Sequence changes in a minibinder against FMN dependent NADH:quinone oxidoreductase

The target was the FMN dependent NADH:quinone oxidoreductase from Francisellaceae.

Target sequence: MKKVLHIRTSSNLQKSFSRNVGDNLISHFKNTIPETQVIERDLVKDTINHLNPNFLNALFTNDEAGLALSNKLINELFSADVIVIESPMYNFSIPSMLKAWIDHILVARKTFRYTENGPEGLVKDKKAILILSKGGVYREEPAKSLDYQEGYLQTILNFIGITDIEIIRIEGVAKKDIAEEILLNQAKEKAKSIKL

Starting binder sequence: MSKLEKEKKEIKKNIAEIMNESDSEKDSFKDLKKYFKEKAKNNSEMGKLLLEKLEELEKNEEEIVAEADGFYNYMMRAVEEIYKKLK

Here is the predicted structure of the unmutated complex.
């Protein structure tokens, strides 16, 4: 039995390349492993507060009431075998709503611990699948150096202990000389090749 | 390895252990202060200087919480800086 945490972040609910490919990937998992359980975490439809003073104080004092949402999100993460994060690139980086989720799950002694040689991640034996859409094309320099979406997400996942990362890229979605159907089909073919 | 270098490594290990084992980050300040007071009492110059750094940091603890891992990073940099001054 596979448990999938499906994190959805695109603010464009009408037409989103990352949501489209995400739906396809989840359908593929359910078709190939019928007992697949999916926990949907749609950060646009069910928002998470920004990191605010009350949350900071709760972290500092380990106040369970103030950490209730953080604990719930962390429990979802630990319960999953596979974490699927679909995300557009907004302003060279990740959506603010995804950052709010990250702020709630990067917690000392829960998702990482300290060592004399730096922090060590505690979220082990998980697979992450990133479905990343980008208006432009970022696979070559100099544009590659401007991609703070992909590198940031890999850094965060590695920091908490997730190193098995597959990336499905949907680049050039805003360029008129690239057919949308071709971009979607290429991404969906990559999705079919991912084994659980 | 020098005696001072061995002490540096011991202190870094103990800082990490204390930060992991304390009930909260707030309690980590108290537990580290106790640890550094013991080191200073046993004639550790590193312990004495780290205690001074920790007490100065307590005056600004809210700012350190705002910088994720700021307390850990601050203390580890303090250990390295003090080691370099004393070696």
């Amino acid at each position: 039995m596979k448990k999938v945490l499906h994190i959805r972040t695109s603010s464009n609910l009408q037409k989103s390349f990352s949501r489209n490919v995400g739906d396809n990937l989840i359908s593929h998992f359910k078709n190939t492993i019928p007992e697949t359980q999916v926990i949907e975490r749609d950060l646009v439809k069910d928002t998470i507060n920004h990191l605010n003073p009350n949350f900071l104080n709760a972290l500092f004092t380990n106040d369970e009431a103030g950490l209730a949402l953080s604990n719930k999100l962390i429990n979802e993460l630990f319960s999953a075998d596979v974490i699927v994060i679909e995300s557009p690139m907004y302003n060279f980086s990740i959506p603010s709503m995804l950052k709010a989720w990250i702020d709630h799950i990067l917690v000392a002694r829960k998702t990482f611990r300290y060592t004399e040689n730096g922090p060590e991640g505690l979220v082990k034996d998980k697979k992450a699948i990133l479905i990343l859409s980008k208006g432009g094309v970022y696979r070559e320099e100099p544009a590659k150096s401007l991609d703070y979406q992909e590198g940031y997400l890999q850094t965060i996942l590695n920091f908490i202990g997730i190193t098995d990362i597959e990336i499905i890229r949907i680049e050039g979605v805003a360029k008129k000389d690239i057919a949308e159907e071709i971009l979607l089909n290429q991404a969906k073919e990559k999705a079919k090749s991912i084994k659980l | 390895m020098s005696k001072l270098e061995k002490e540096k490594k011991e202190i870094k290990k103990n800082i990490a252990e204390i930060m992991n084992e304390s009930d909260s980050e707030k309690d980590s300040f108290k537990d580290l202060k106790k640890y550094f007071k013991e080191k200073a009492k046993n004639n550790s110059e590193m312990g004495k200087l780290l205690l001074e750094k920790l007490e100065e940091l307590e005056k600004n603890e809210e700012e350190i919480v705002a910088e994720a891992d700021g307390f850990y990073n601050y203390m580890m940099r303090a250990v390295e800086e003090i080691y370099k001054k004393l070696k």

All structures and outcomes described here were computed from models of the binding interface, not measured.

Trial 1 made the change E62L in the binder's fourth helix, and the design ranked better. Glu62 had no stable contact with the target, whereas Leu62 grazed target Phe60. A nonpolar side chain probably suited that aromatic neighbor better than a carboxylate, although the contact was marginal. This design became the baseline.

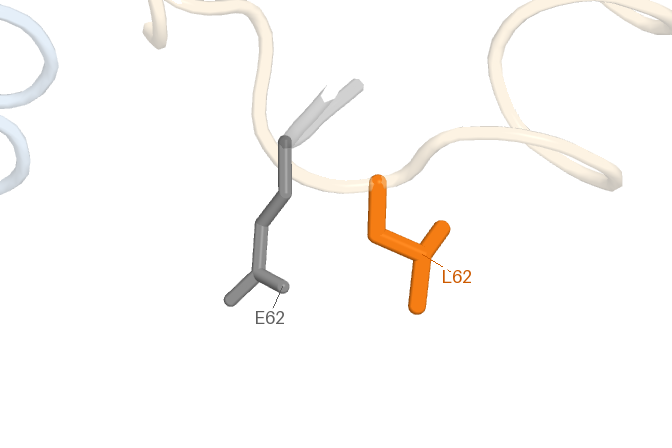
Close-up of E62L with the old binder laid onto the new pose, showing the old side chain in gray and the new in orange, with no target residue (blue in other close-ups) near enough to draw. Each close-up shows one of several predicted models, with close polar atoms joined by dashes; the text goes by what most predictions agree on, which may be fewer bonds.

Trial 2, K26V in the second helix, ranked worse. Like lysine, valine lay against target Phe60 and shared a backbone hydrogen bond with it. Elsewhere, binder Glu25 gained a salt bridge to target Arg109, and binder Lys12 lost target Glu116. The contacts gave no clear cause, but short, beta-branched valine may have fitted the helix poorly. Lys26 was retained.

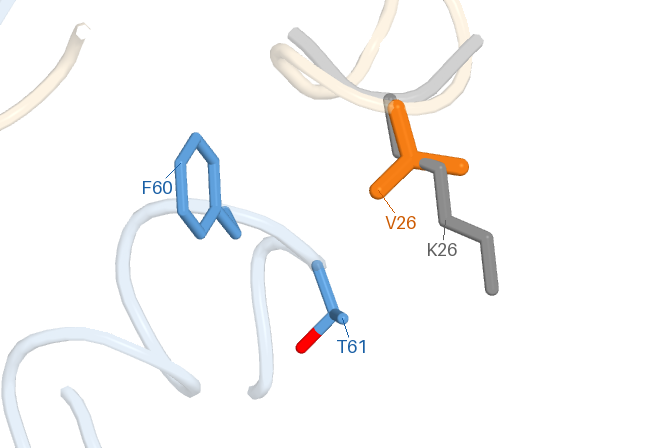
K26V beside target Phe60 and Thr61.

Trial 3 introduced A66N in the fourth helix and left the ranking about the same. Alanine had brushed target Leu56, and asparagine brushed target Phe60 instead. Neither made substantial contact, suggesting a peripheral position, and the change was not adopted.

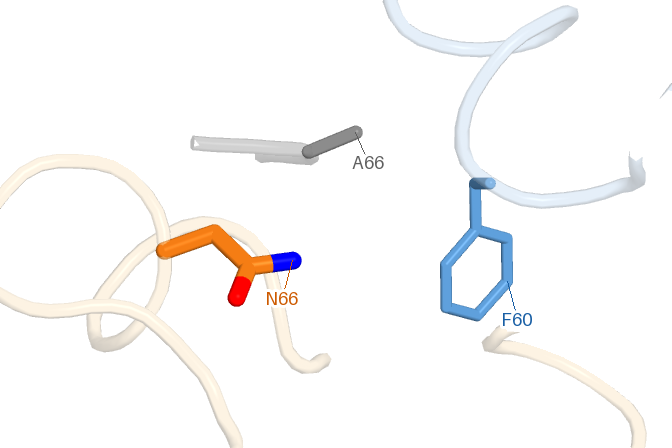
A66N near target Phe60, with the old binder laid onto the new pose.

In trial 4, S22A + E63N + Y72R made predicted binding far weaker. The complex could not be modelled reliably, so the new contacts were unknown. In the baseline, loop residue Ser22 had only skimmed target Arg109, and Glu63 in the fourth helix had no lasting contact. Tyr72, in the fifth helix, had rested on target Tyr114, Gly118 and Pro119 and hydrogen bonded to the backbone of Thr115 and Gly118. Its loss was a plausible cause, but the changes were not separated, and all were discarded.

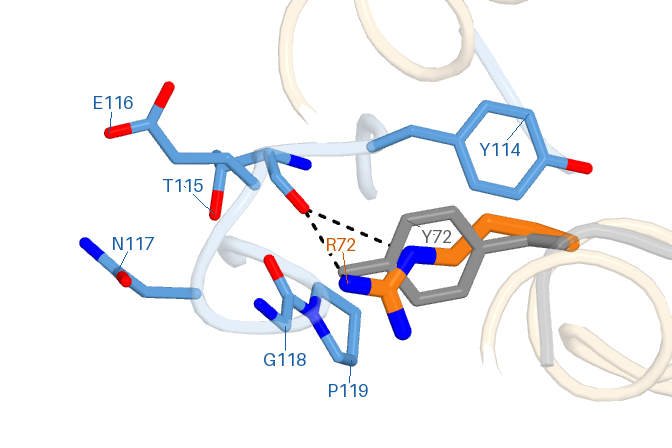
Y72R beside the target segment from Tyr114 to Pro119.

Trial 5 tested S24D, in the loop before the second helix, and the result ranked worse. Aspartate lay against target Thr61 and Asn62 as serine had, but binder Lys26 lost its backbone hydrogen bond to target Phe60. The larger, charged side chain may have displaced the neighboring backbone, and Ser24 stayed.

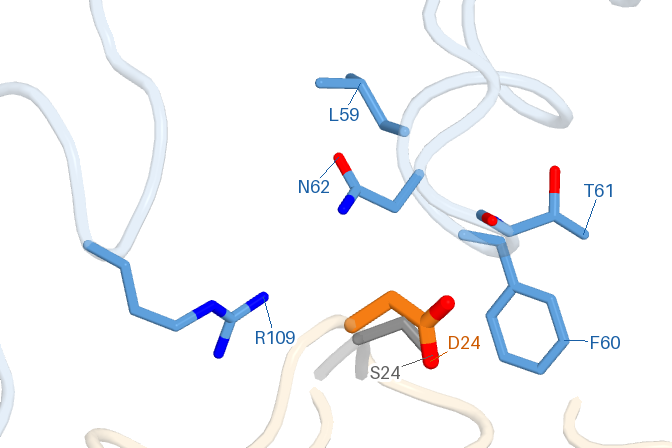
S24D with target Leu59, Phe60, Thr61, Asn62 and Arg109.

Trial 6, K26L, was expected neither to help nor to hurt. Leucine preserved the packing and backbone hydrogen bond with target Phe60 and also reached target Thr61. The Glu25 salt bridge and the loss of the Lys12 contact recurred, as with valine. Together, the variants suggested that position 26 needed a longer, helix-compatible side chain more than a positive charge. The baseline was unchanged.

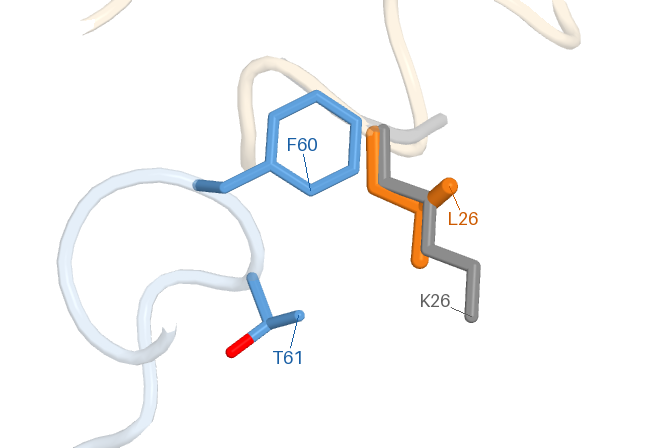
K26L beside target Phe60 and Thr61.

Trial 7 combined N20D + D23K + D69L, and predicted binding was stronger. In the first helix, Asn20 had hydrogen bonded to the backbone of target Tyr114. Asp20 gave up that bond but still touched Tyr114, and its negative charge formed a salt bridge with target Arg113. In the following loop, Lys23 kept the backbone hydrogen bond that Asp23 had made to target Asn62.

In the loop before the fifth helix, Asp69 had lacked a consistent partner, while Leu69 settled against the hydrophobic rings of target Tyr114, Pro119 and Phe159. Binder Glu25 also engaged target Arg109 and Tyr114. Both charge pairing and nonpolar burial could have contributed, so no single change could be credited. All three entered the baseline.

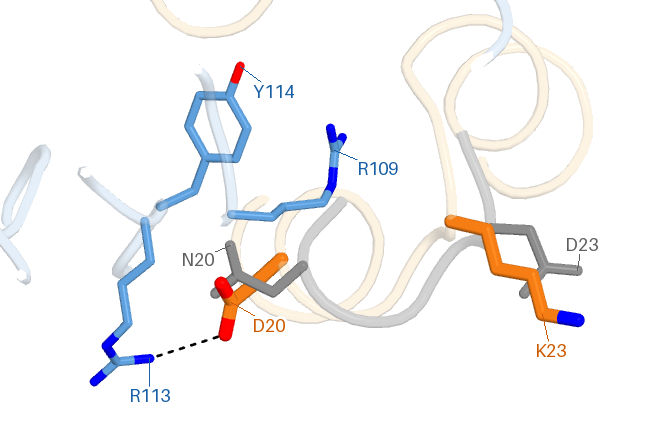
N20D and D23K with target Arg109, Arg113 and Tyr114.

In trial 8, L69T ranked about the same. Threonine kept target Pro119 and Phe159 and exchanged Tyr114 for Phe112, which binder Ala68 no longer touched. The patch apparently accepted a smaller, partly polar side chain as readily as leucine. Leu69 remained.

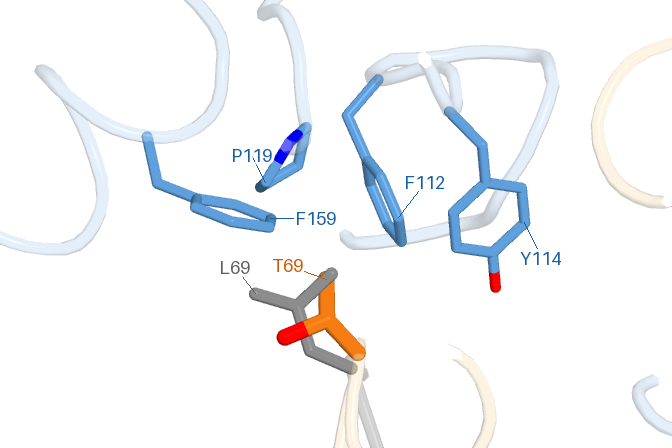
L69T among target Phe112, Tyr114, Pro119 and Phe159.

Trial 9 made the change Y72H, which was expected to hurt binding. Histidine still lay on target Tyr114 and Gly118 and hydrogen bonded to the Thr115 backbone, but the bond to the Gly118 backbone disappeared. Binder Leu69 also lost target Tyr114. The shorter ring probably could not match the reach of tyrosine and its hydroxyl, and Tyr72 was kept.

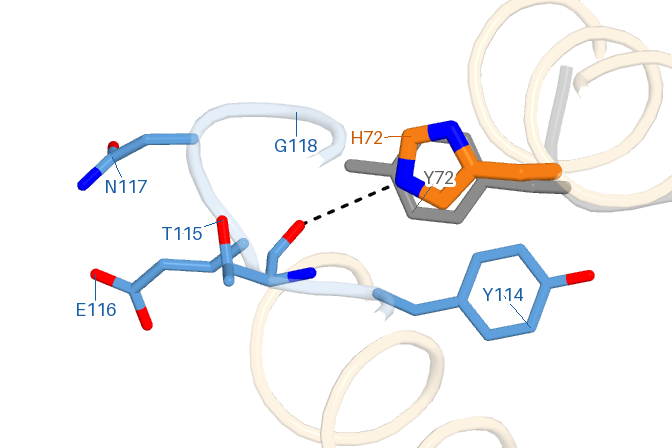
Y72H beside the target segment from Tyr114 to Gly118.

Trial 10, S28N in the second helix, gave weaker predicted binding. Both residues hydrogen bonded to target Arg109, so the contacts did not account for the difference. The bulkier amide may have been harder to accommodate than a hydroxyl. The change was dropped.

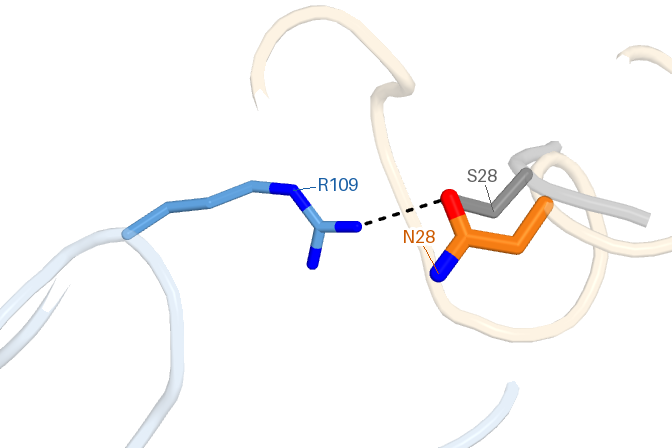
S28N next to target Arg109.

With E61P in the fourth helix, trial 11 ranked better. Glutamate and proline both lay against target Phe60, and no new partner appeared. Proline may have offered that aromatic ring a compact nonpolar surface or stiffened the local backbone, though the contacts alone showed neither. Pro61 joined the baseline.

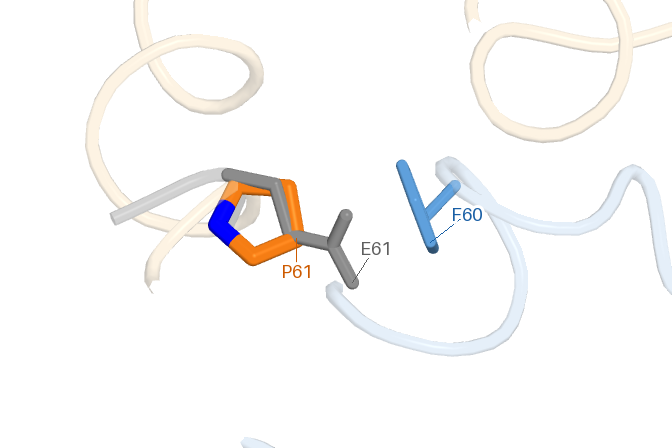
E61P next to target Phe60.

Trial 12, D20L + P61R + Y72N, ranked far worse. Leu20 could not form the salt bridge and made only glancing contact with target Arg113, while Arg61 stayed on target Phe60. Asn72 retained target Tyr114 but lost the packing on Gly118 and the hydrogen bonds to the target backbone. Binder Leu69 lost Tyr114, although binder Val65 gained target Leu56 and Leu59. The damage probably had several sources, and the baseline stood.

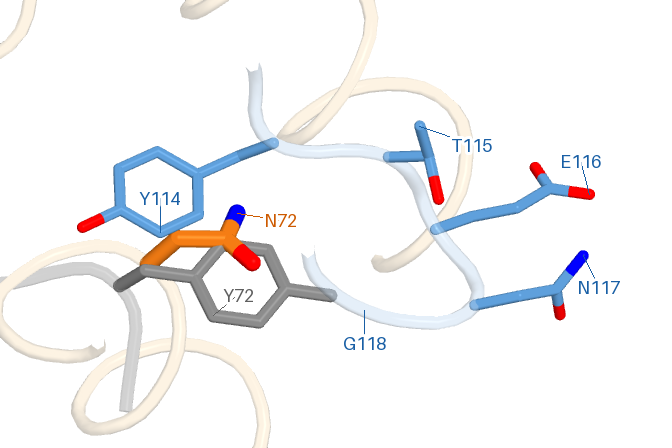
Y72N beside the target segment from Tyr114 to Gly118.

Trial 13 introduced Y83F in the fifth helix, with essentially no change in predicted binding. Neither ring made sustained contact with the target, consistent with a hydroxyl that played no part in the interface. Tyr83 was left in place.

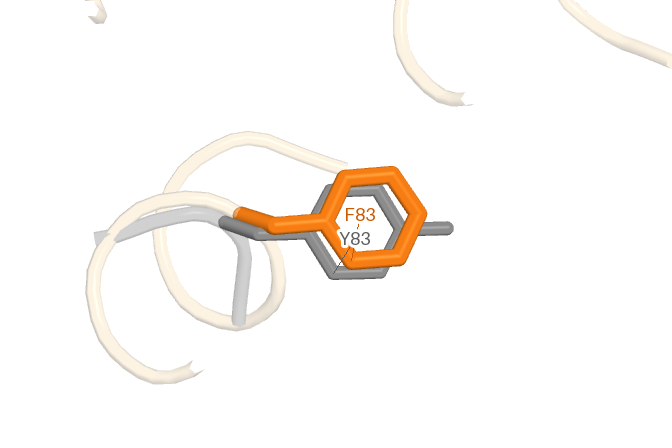
Y83F, with no target residue near enough to draw.

In trial 14, K13Y + M19F + L62E gave much weaker predicted binding. In the first helix, Tyr13 still touched target Glu116 but lacked lysine's complementary charge. Phe19 kept methionine's packing on target Tyr114 and backbone hydrogen bond to Arg109, while neighboring Asp20 lost Tyr114. Restoring Glu62 removed the contacts that Leu62 by then made with target Leu56 and Phe60. That loss agreed with trial 1, but its share of the decline could not be determined. None of the changes was kept.

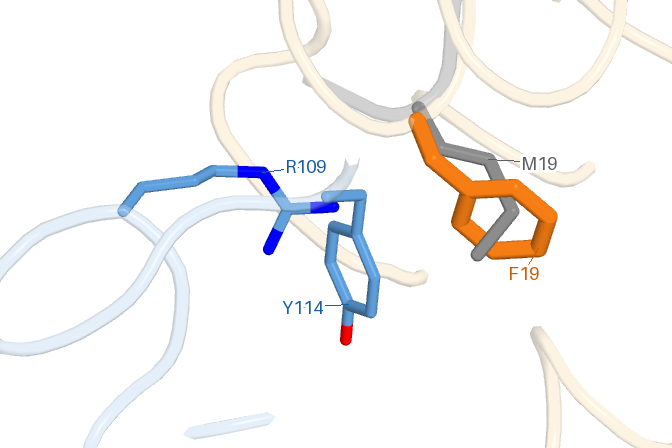
M19F with target Arg109 and Tyr114.

Trial 15, V65A in the fourth helix, was expected to hurt. Alanine still touched target Phe60, and binder Asp20 gained a hydrogen bond to the backbone of target Tyr114. A lone methyl group presumably covered less of the Phe60 ring than valine had, and Val65 was retained.

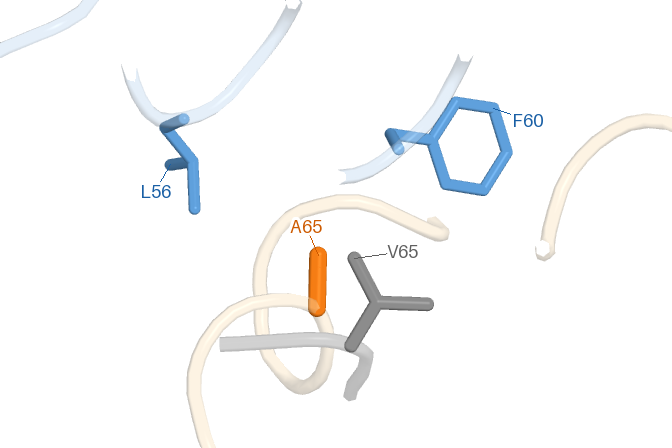
V65A near target Leu56 and Phe60.

Trial 16 combined S22Q + K23T + Y72M and ranked far worse. The new loop residues preserved the backbone hydrogen bonds, Gln22 to target Arg109 and Thr23 to target Asn62. Met72 touched only target Tyr114, without tyrosine's packing on Gly118 or its bonds to the target backbone. Binder Leu62 also lost target Leu56, and binder Leu69 lost Tyr114. Position 72 was the likeliest source, in line with trial 9, but was not isolated here. The changes were rejected.

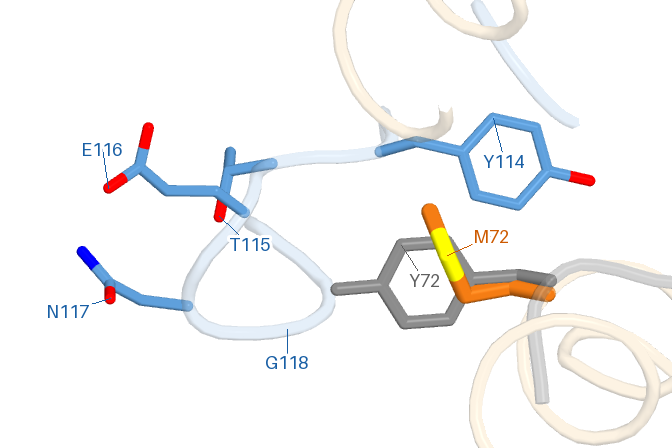
Y72M beside the target segment from Tyr114 to Gly118.

The best design was therefore that of trial 11, carrying N20D + D23K + E61P + E62L + D69L. It ranked far better than the starting binder, and its interface was predicted with confidence.

Final binder sequence: MSKLEKEKKEIKKNIAEIMDESKSEKDSFKDLKKYFKEKAKNNSEMGKLLLEKLEELEKNPLEIVAEALGFYNYMMRAVEEIYKKLK

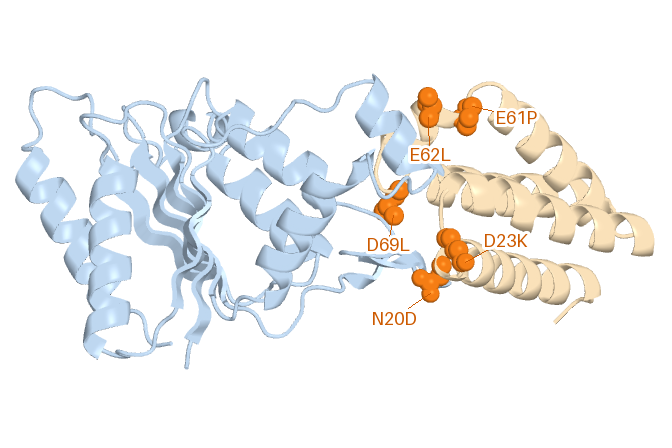
The final complex, with the target in pale blue, the binder in pale orange and the side chains that differ from the start as orange spheres.

Overall, the predictions favored nonpolar cover for target Phe60, supplied by binder Pro61, Leu62 and Val65 alongside Phe29. Glutamate at 61 or 62 and alanine at 65 ranked worse. At the target segment from Tyr114 to Pro119, they favored binder Tyr72, which combined ring packing with hydrogen bonds to the backbone. Every design that replaced it ranked worse, although only histidine was tested alone. Nearby, leucine and threonine served about equally at binder position 69, against target Pro119 and Phe159.

Between these patches, the favored design paired binder Asp20 with target Arg113 and binder Glu25 with target Arg109, though neither salt bridge was shown to help by itself. Binder residues 22 to 26 held the target largely through backbone hydrogen bonds. In and around that stretch, the predictions favored small serines at 24 and 28 and lysine or leucine at 26, and argued against Asp24, Val26 and Asn28.